# A minibinder against a bacterial histidine kinase

The binder covered a largely helical surface of a bacterial histidine kinase, where exposed isoleucines and leucines lay between polar side chains and flexible-looking loops. The 82-residue minibinder met this surface with its second and third helices. Every effect reported here rests on a computed assessment of a predicted structure, not on measurement.

Target sequence: MKRDTVNLSGIAASILNDLKQLQPQRSVATHIALDISANGDPNLLRIALENLLRNAWKFTAKHAAPTIEFGTLHEGDKPVYFVSDNGAGFDMTYAGKLFGAFQRMHKPQEFEGTGIGLAIVHRIIQRHGGRIWAEAEPERGATFFFTLT

Starting binder sequence: MSKKERKKKILKAYKELKKEVKKLIKKAKKEPGKAEFYKLYIYLIILMFVDFVDEISNDDFAKKMAEEAYDLLDEVIKIFRQ

In silico complex, binder last:
């Protein structure tokens, strides 16, 4: 795994622009915080953001006024990155199933009932020494938080 | 487990990974409506291999094999962006 300074804001903007080009009839309000960088593998971090932003795009499809946000919080000196949407959300009782099952998956057939994209994100974050978690409520949207250290 | 046994397991797993990746790329070409699924599936099995290698060993051979897997991932990224 290569480590470099990665422009996460630039990557997020590129991914959201690509999604808009594929579905130009959708009007999604996108908010990308400026100048977010991280130390990590540029290809792996792009794959992780693609999967998180595609989920946000997909799960806001039925919302009358869809919004997607990419940003950061600071817990002391440690940045916490997030992708947030106001879409369908999910019941948090499934959160343990989503993230716990990723660590025990040994065969691709074991991904029934979970998004393959979240399994990929979890492994990428783990390889960066970070953690990923979510806050969601049905019909209120979801926010995925992650660290890279 | 001995260093020799770890090396043999890693090599066997890598050979199987390459074979499966080739097969999945062919499936993606035959089924363009499912190309996104096959792409993500290939990414996942490559990352699972890297995790397997990291669990079993941390010697120079294991680091080389993990790098080979990342090179394979980069090739797959290029294939699906074309």
């Amino acid at each position: 795994m290569k480590r470099d300074t990665v422009n996460l804001s630039g990557i997020a903007a590129s991914i959201l622009n690509d999604l808009k080009q594929l579905q130009p009839q959708r009007s999604v309000a996108t908010h990308i915080a400026l100048d977010i960088s991280a130390n990590g593998d540029p290809n792996l971090l792009r794959i992780a953001l693609e999967n998180l932003l595609r989920n946000a795009w997909k799960f806001t499809a039925k919302h009358a006024a869809p919004t997607i946000e990419f940003g950061t919080l600071h817990e002391g000196d440690k940045p916490v990155y997030f992708v947030s949407d106001n879409g369908a959300g999910f019941d948090m009782t499934y959160a343990g199933k989503l993230f716990g099952a990723f660590q025990r998956m040994h065969k691709p057939q074991e991904f029934e009932g979970t998004g393959i994209g979240l399994a990929i994100v979890h492994r990428i974050i783990q390889r960066h020494g970070g953690r990923i978690w979510a806050e969601a409520e049905p019909e209120r949207g979801a926010t995925f938080f992650f660290t890279l250290t | 487990m001995s260093k020799k046994e770890r090396k043999k397991k890693i090599l066997k797993a890598y050979k199987e990974l390459k074979k499966e990746v080739k097969k999945l790329i062919k499936k993606a070409k035959k089924e363009p409506g499912k190309a996104e699924f096959y792409k993500l599936y290939i990414y996942l099995i490559i990352l699972m291999f890297v995790d397997f290698v990291d669990e079993i060993s941390n010697d120079d051979f294991a680091k080389k094999m993990a790098e080979e897997a990342y090179d394979l991932l980069d090739e797959v990224i290029k294939i699906f962006r074309q």

At the start, binder L40, Y43, L44 and L47 lay against the target's I47, I116, I120 and I124. On either side, binder E36 formed a salt bridge with target R54, and binder D51 paired with target R123 and R127. Each variant changed the binder alone and was compared with the best design so far.

## 1. L40Q

With L40Q in helix 2, predicted affinity stayed about level. Glutamine kept leucine's contacts with target I116 and I120 and added a hydrogen bond to target N51. That bond may only have offset the cost of burying a polar group. The starting design was retained.

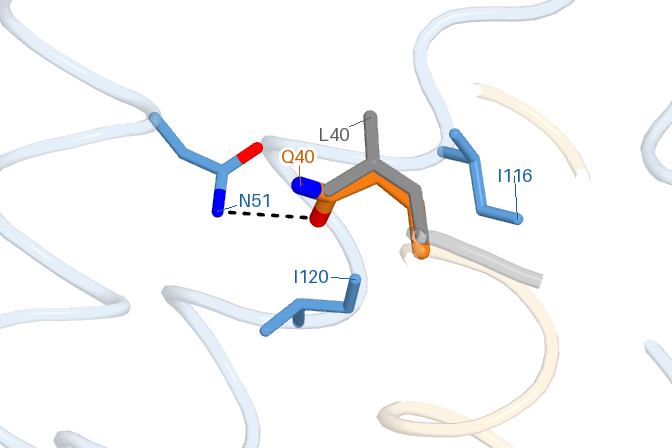
L40Q by target N51, I116 and I120, with the old side chain gray, the new one orange and target residues blue. Dashes in these pictures mark polar contacts in a single prediction; only those that persist from model to model count as bonds in the text.

## 2. E36W

E36W raised predicted affinity sharply and was carried forward. This helix 2 position gave up its salt bridge to target R54, and tryptophan instead rested against target E50 and R54. A broad aromatic ring can cover the long side chains of charged residues, which was probably worth more than an exposed ion pair.

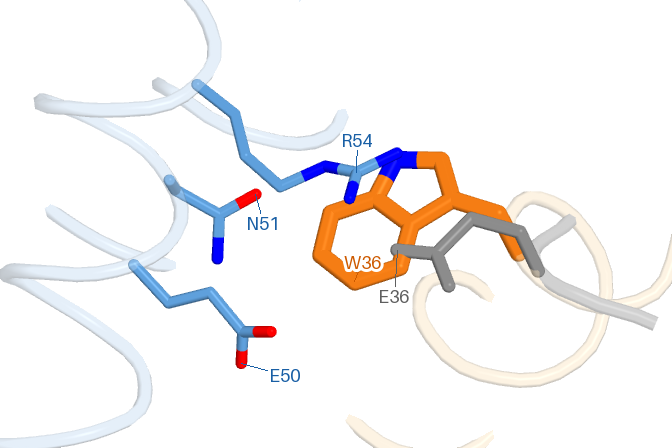
E36W beside target E50, N51 and R54.

## 3. Y41F

The Y41F variant was expected to be a weaker binder and was dropped. Tyrosine in helix 2 had touched target P108 and I116; phenylalanine kept these and also reached target M105 and F111. The wider contact did not explain the decline.

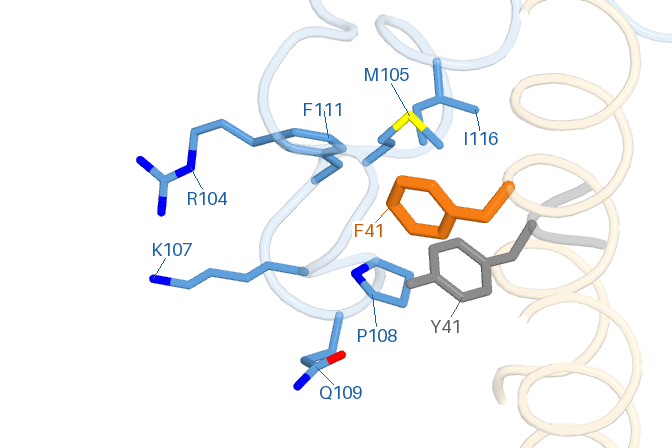
Y41F near target M105, P108, F111 and I116.

## 4. L40Q

Predicted affinity rose when L40Q was made with W36 present, and the change was kept. Glutamine again hydrogen-bonded to target N51 while preserving the contacts with target I116 and I120. Binder L47 also reached target R123. The contrast with variant 1 suggested that the value of this amide depended on the tryptophan one helical turn away.

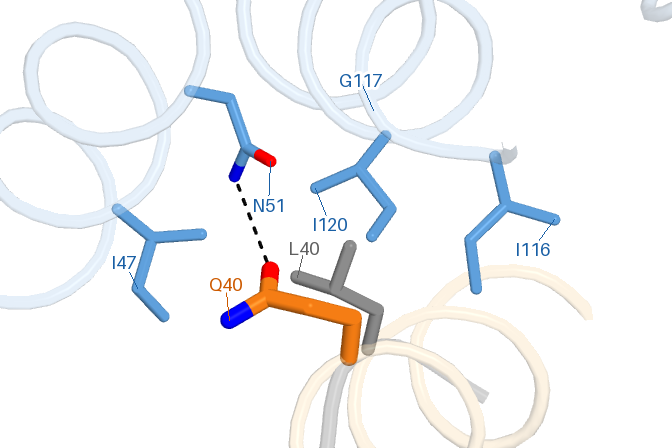
L40Q among target I47, N51, I116 and I120.

## 5. Y43I

Y43I left predicted affinity essentially unchanged and was not adopted. Isoleucine in helix 2 retained tyrosine's contact with target I47 and added target I120, while binder Q40 lost touch with target I116. An aromatic ring seemed unnecessary here.

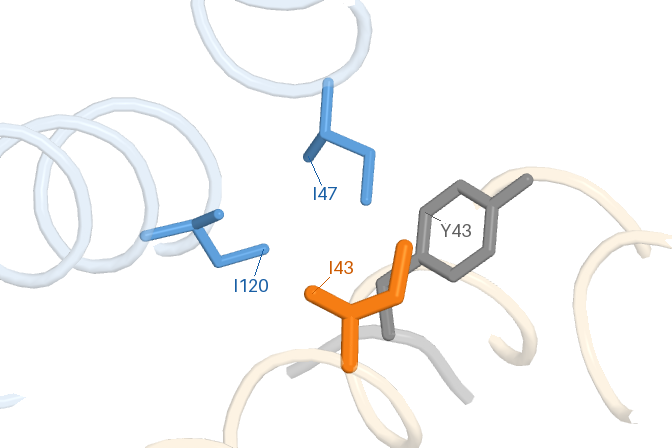
Y43I against target I47 and I120.

## 6. R6K/Y43I/K64M

R6K/Y43I/K64M made little difference to predicted affinity and was set aside. Binder I43 again met target I47 and I120. Position 6 in helix 1 and position 64 in helix 3 had no consistent target contact before or after, in keeping with the neutral result.

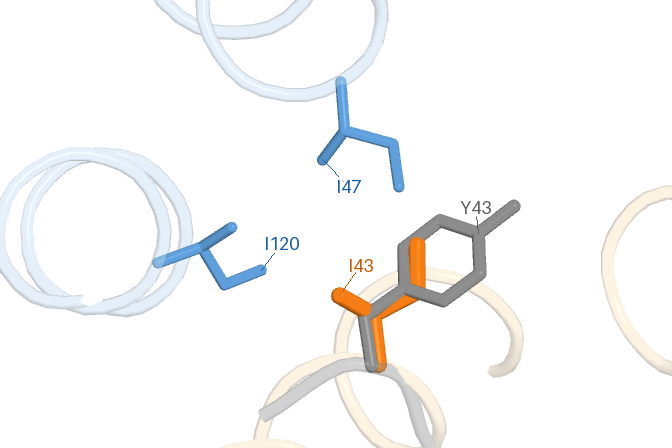
Y43I in this variant, with target I47 and I120.

## 7. Y41M/V50L/K78E

Y41M/V50L/K78E was expected to be a stronger binder and became the best design so far. Methionine kept tyrosine's contact with target I116 and exchanged target P108 for F102. Leucine, further along helix 2, lay against target R127 as valine had, and binder L47 gained target I120. Position 78 in helix 3 stayed off the interface. A closer nonpolar fit was plausible, but no single change could be credited.

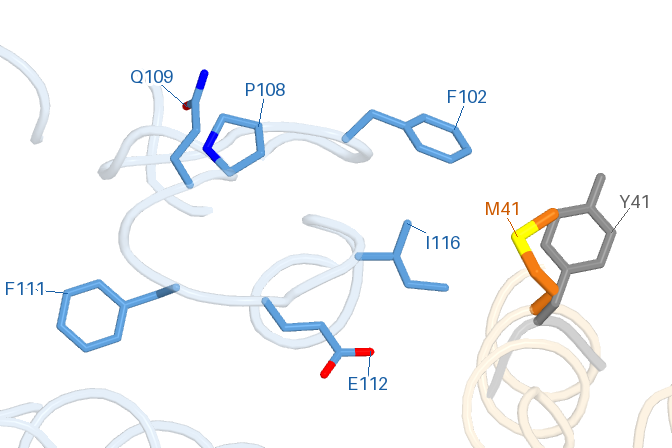
Y41M near target F102, P108 and I116.

## 8. W36E/L50A/D71K

Predicted affinity fell steeply with W36E/L50A/D71K, which was discarded. The binder adopted a different pose, in which E36 and A50 lacked their predecessors' contacts with target R54 and R127, respectively. Position 71 in helix 3 had no lasting contact in either design. Removing nonpolar bulk at both ends of the interface probably unseated helix 2.

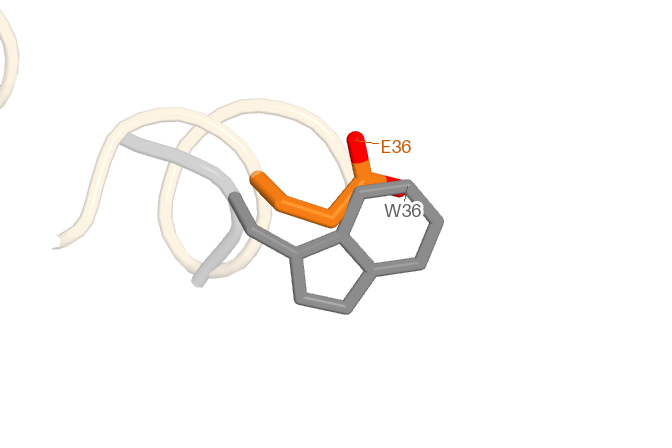
W36E, with the old binder overlaid on the new pose and no target residue near enough to draw.

## 9. M41L

M41L had no clear effect on predicted affinity, so methionine stayed. Leucine still met target I116 but no longer reached target F102, suggesting that the F102 contact contributed little.

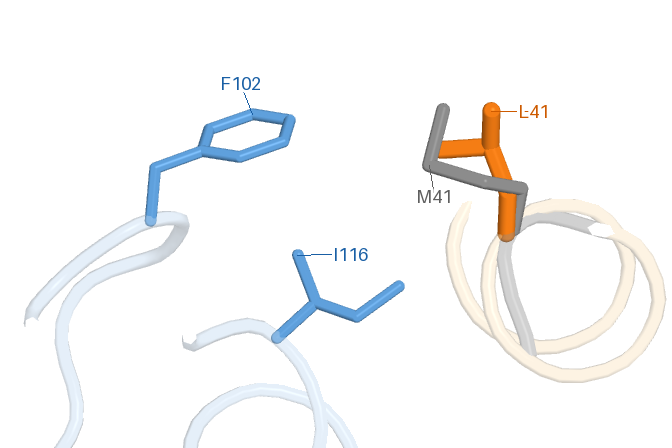
M41L beside target F102 and I116.

## 10. M41I

Predicted affinity also held steady with M41I, which was not kept. Isoleucine lost target F102 and only grazed target I116. This position appeared to tolerate aliphatic side chains of different shapes.

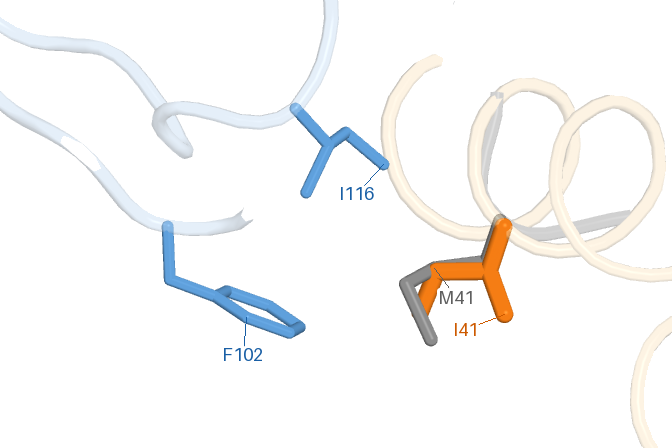
M41I beside target F102 and I116.

## 11. Y43W/L47T/L73V

Y43W/L47T/L73V was expected to be a much weaker binder and was rejected. In a different pose, W43 lacked tyrosine's contact with target I47. T47 merely brushed target R123, whereas leucine had also covered target I120 and I124. In helix 3, V73 lost leucine's light contacts with target L44 and I47. Added bulk, new polarity and shorter reach could all have contributed.

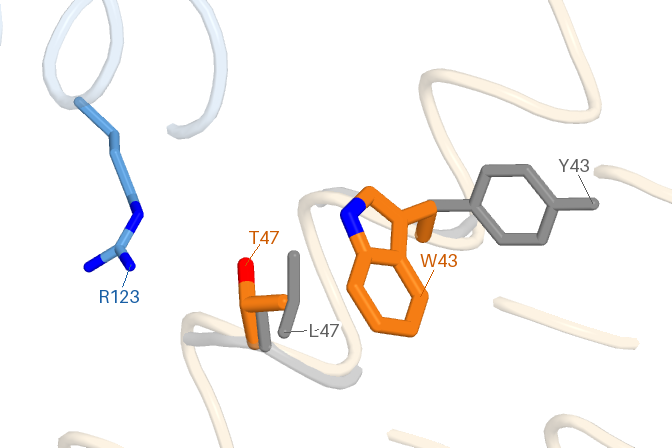
L47T and Y43W with target R123, the old binder overlaid on the new pose.

## 12. L47V

L47V alone caused a large drop in predicted affinity, and leucine was retained. Valine touched target R123 and R127 but left target I120 and I124. Being nonpolar was apparently not enough: this helix 2 position seemed to need leucine's length and shape to reach the isoleucines.

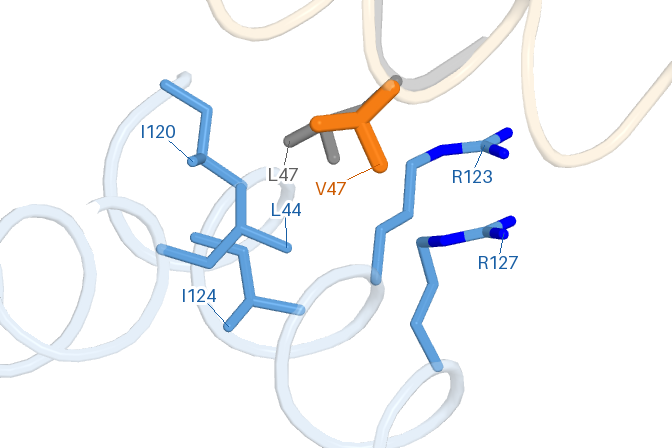
L47V among target I120, R123, I124 and R127.

## 13. L44Q/L47Q/D74T

With L44Q/L47Q/D74T, predicted affinity fell markedly, and the variant was dropped. The pose shifted, and Q44 moved from target I116 and I120 to P108. Q47 met target A119 and I120, losing R123 and I124. In helix 3, T74 touched target N43 and L44 without aspartate's hydrogen bond to N43. Amides were probably ill suited to the nonpolar center, though the changes were not separated.

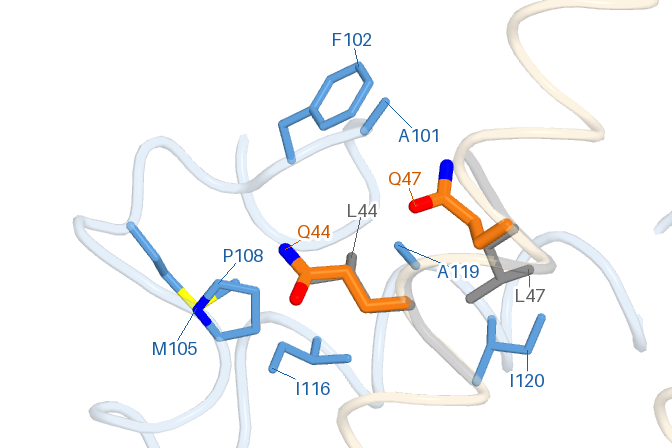
L47Q and L44Q near target P108, I116, A119 and I120, the old binder overlaid on the new pose.

## 14. L44P

The L44P variant was expected to bind far more weakly and was discarded. Proline kept target I120 but traded I116 for F102, and binder Q40, L47 and M48 also lost contacts. Proline cannot donate a backbone hydrogen bond, so it may have strained helix 2 as well as removing leucine's bulk.

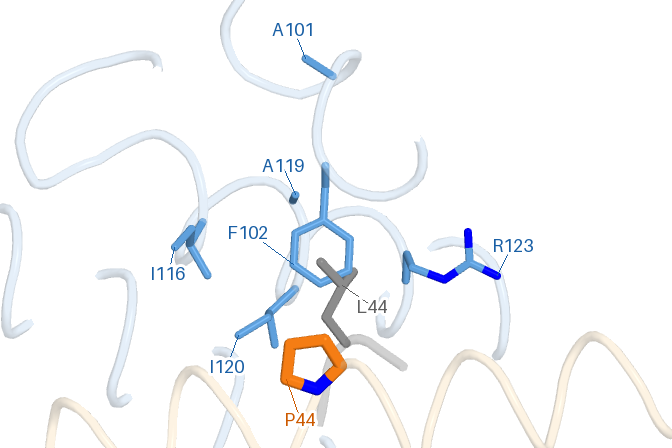
L44P near target F102, I116 and I120.

## 15. W36E

W36E by itself lowered predicted affinity greatly, so tryptophan remained. Glutamate restored the salt bridge to target R54, but the ring's cover was gone and binder K39 sat near that similarly charged arginine. This mirrored variant 2 and again favored an aromatic face over an ion pair.

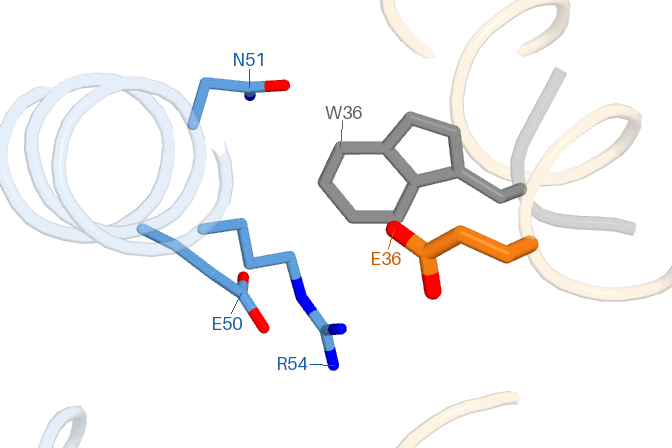
W36E beside target E50, N51 and R54.

## 16. F37Y

F37Y left predicted affinity about where it was and was not adopted. Phenylalanine in helix 2 had rested on target T114 and I116, while tyrosine only skimmed target F111 and E112. These loop contacts seemed to matter little.

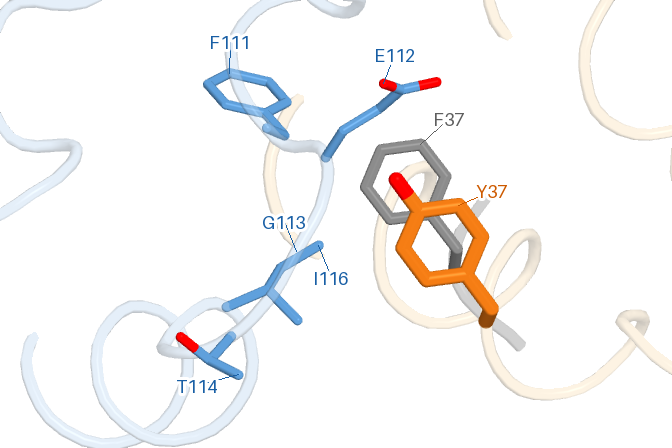
F37Y near target F111, E112, T114 and I116.

## 17. Q40N

Q40N was expected to bind about equally well, and glutamine stayed. The shorter asparagine lost target I116 but kept target I120 and the hydrogen bond to target N51, which binder W36 now also touched. Either amide appeared adequate.

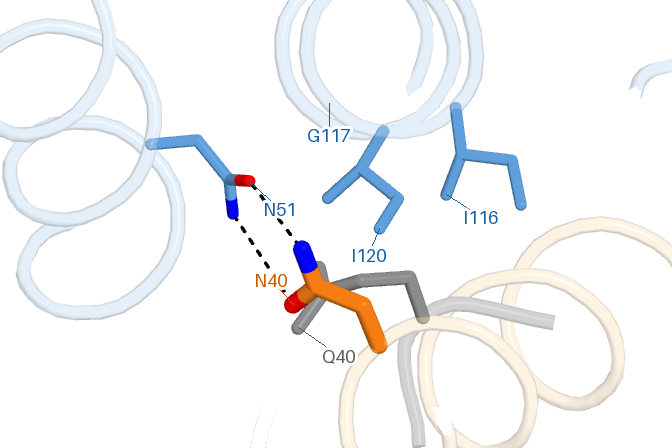
Q40N among target N51, I116 and I120.

## 18. Y70R/D74T/I77V

Predicted affinity fell sharply with Y70R/D74T/I77V, all in helix 3, and the variant was rejected. Arginine kept tyrosine's contact with target M1, added target K2 and formed a salt bridge with target D41, but lost the hydrogen bond to target R127. T74 still hydrogen-bonded to target N43, whereas V77 lost isoleucine's contact with it. The lost contacts, or extra positive charge near target K2 and R127, may have outweighed the new ion pair.

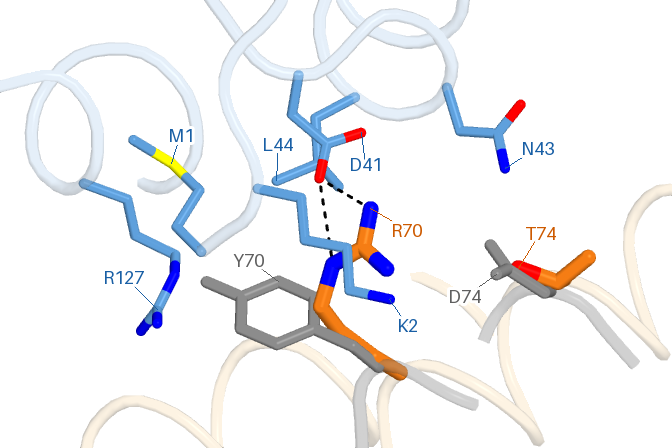
Y70R and D74T near target M1, K2, D41, N43 and R127.

## What the target wants from a binder

The best design overall came from variant 7 and carried E36W/L40Q/Y41M/V50L/K78E. It was expected to be a much stronger binder than the start, and its interface was predicted with confidence.

Final binder sequence: MSKKERKKKILKAYKELKKEVKKLIKKAKKEPGKAWFYKQMIYLIILMFLDFVDEISNDDFAKKMAEEAYDLLDEVIEIFRQ

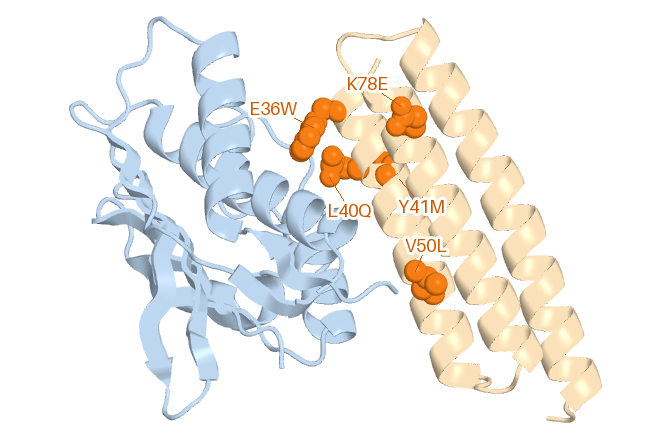
The final complex, with the target pale blue, the binder pale orange and side chains differing from the start as orange spheres.

The predictions favored an unbroken helix with leucines at binder positions 44 and 47, covering target I116, I120 and I124. They also favored tryptophan at 36 over target R54 and, alongside it, an amide at 40 bonding to target N51. Binder position 41 accepted methionine, leucine or isoleucine, 43 accepted tyrosine or isoleucine, and 37 accepted phenylalanine or tyrosine.

At the rim, binder D51 and D54 paired with target R127, and D51 also with R123, though neither aspartate was varied. Binder L50, Y70, D74 and I77 supplied further contacts but were changed only in combinations, leaving their individual worth uncertain.

The predictions argued against glutamate at binder position 36, phenylalanine in place of tyrosine at 41, proline at 44 and valine at 47. Polar replacements for the central leucines also fared poorly, though only tested alongside other changes. An added salt bridge or a wider contact did not by itself ensure higher predicted affinity.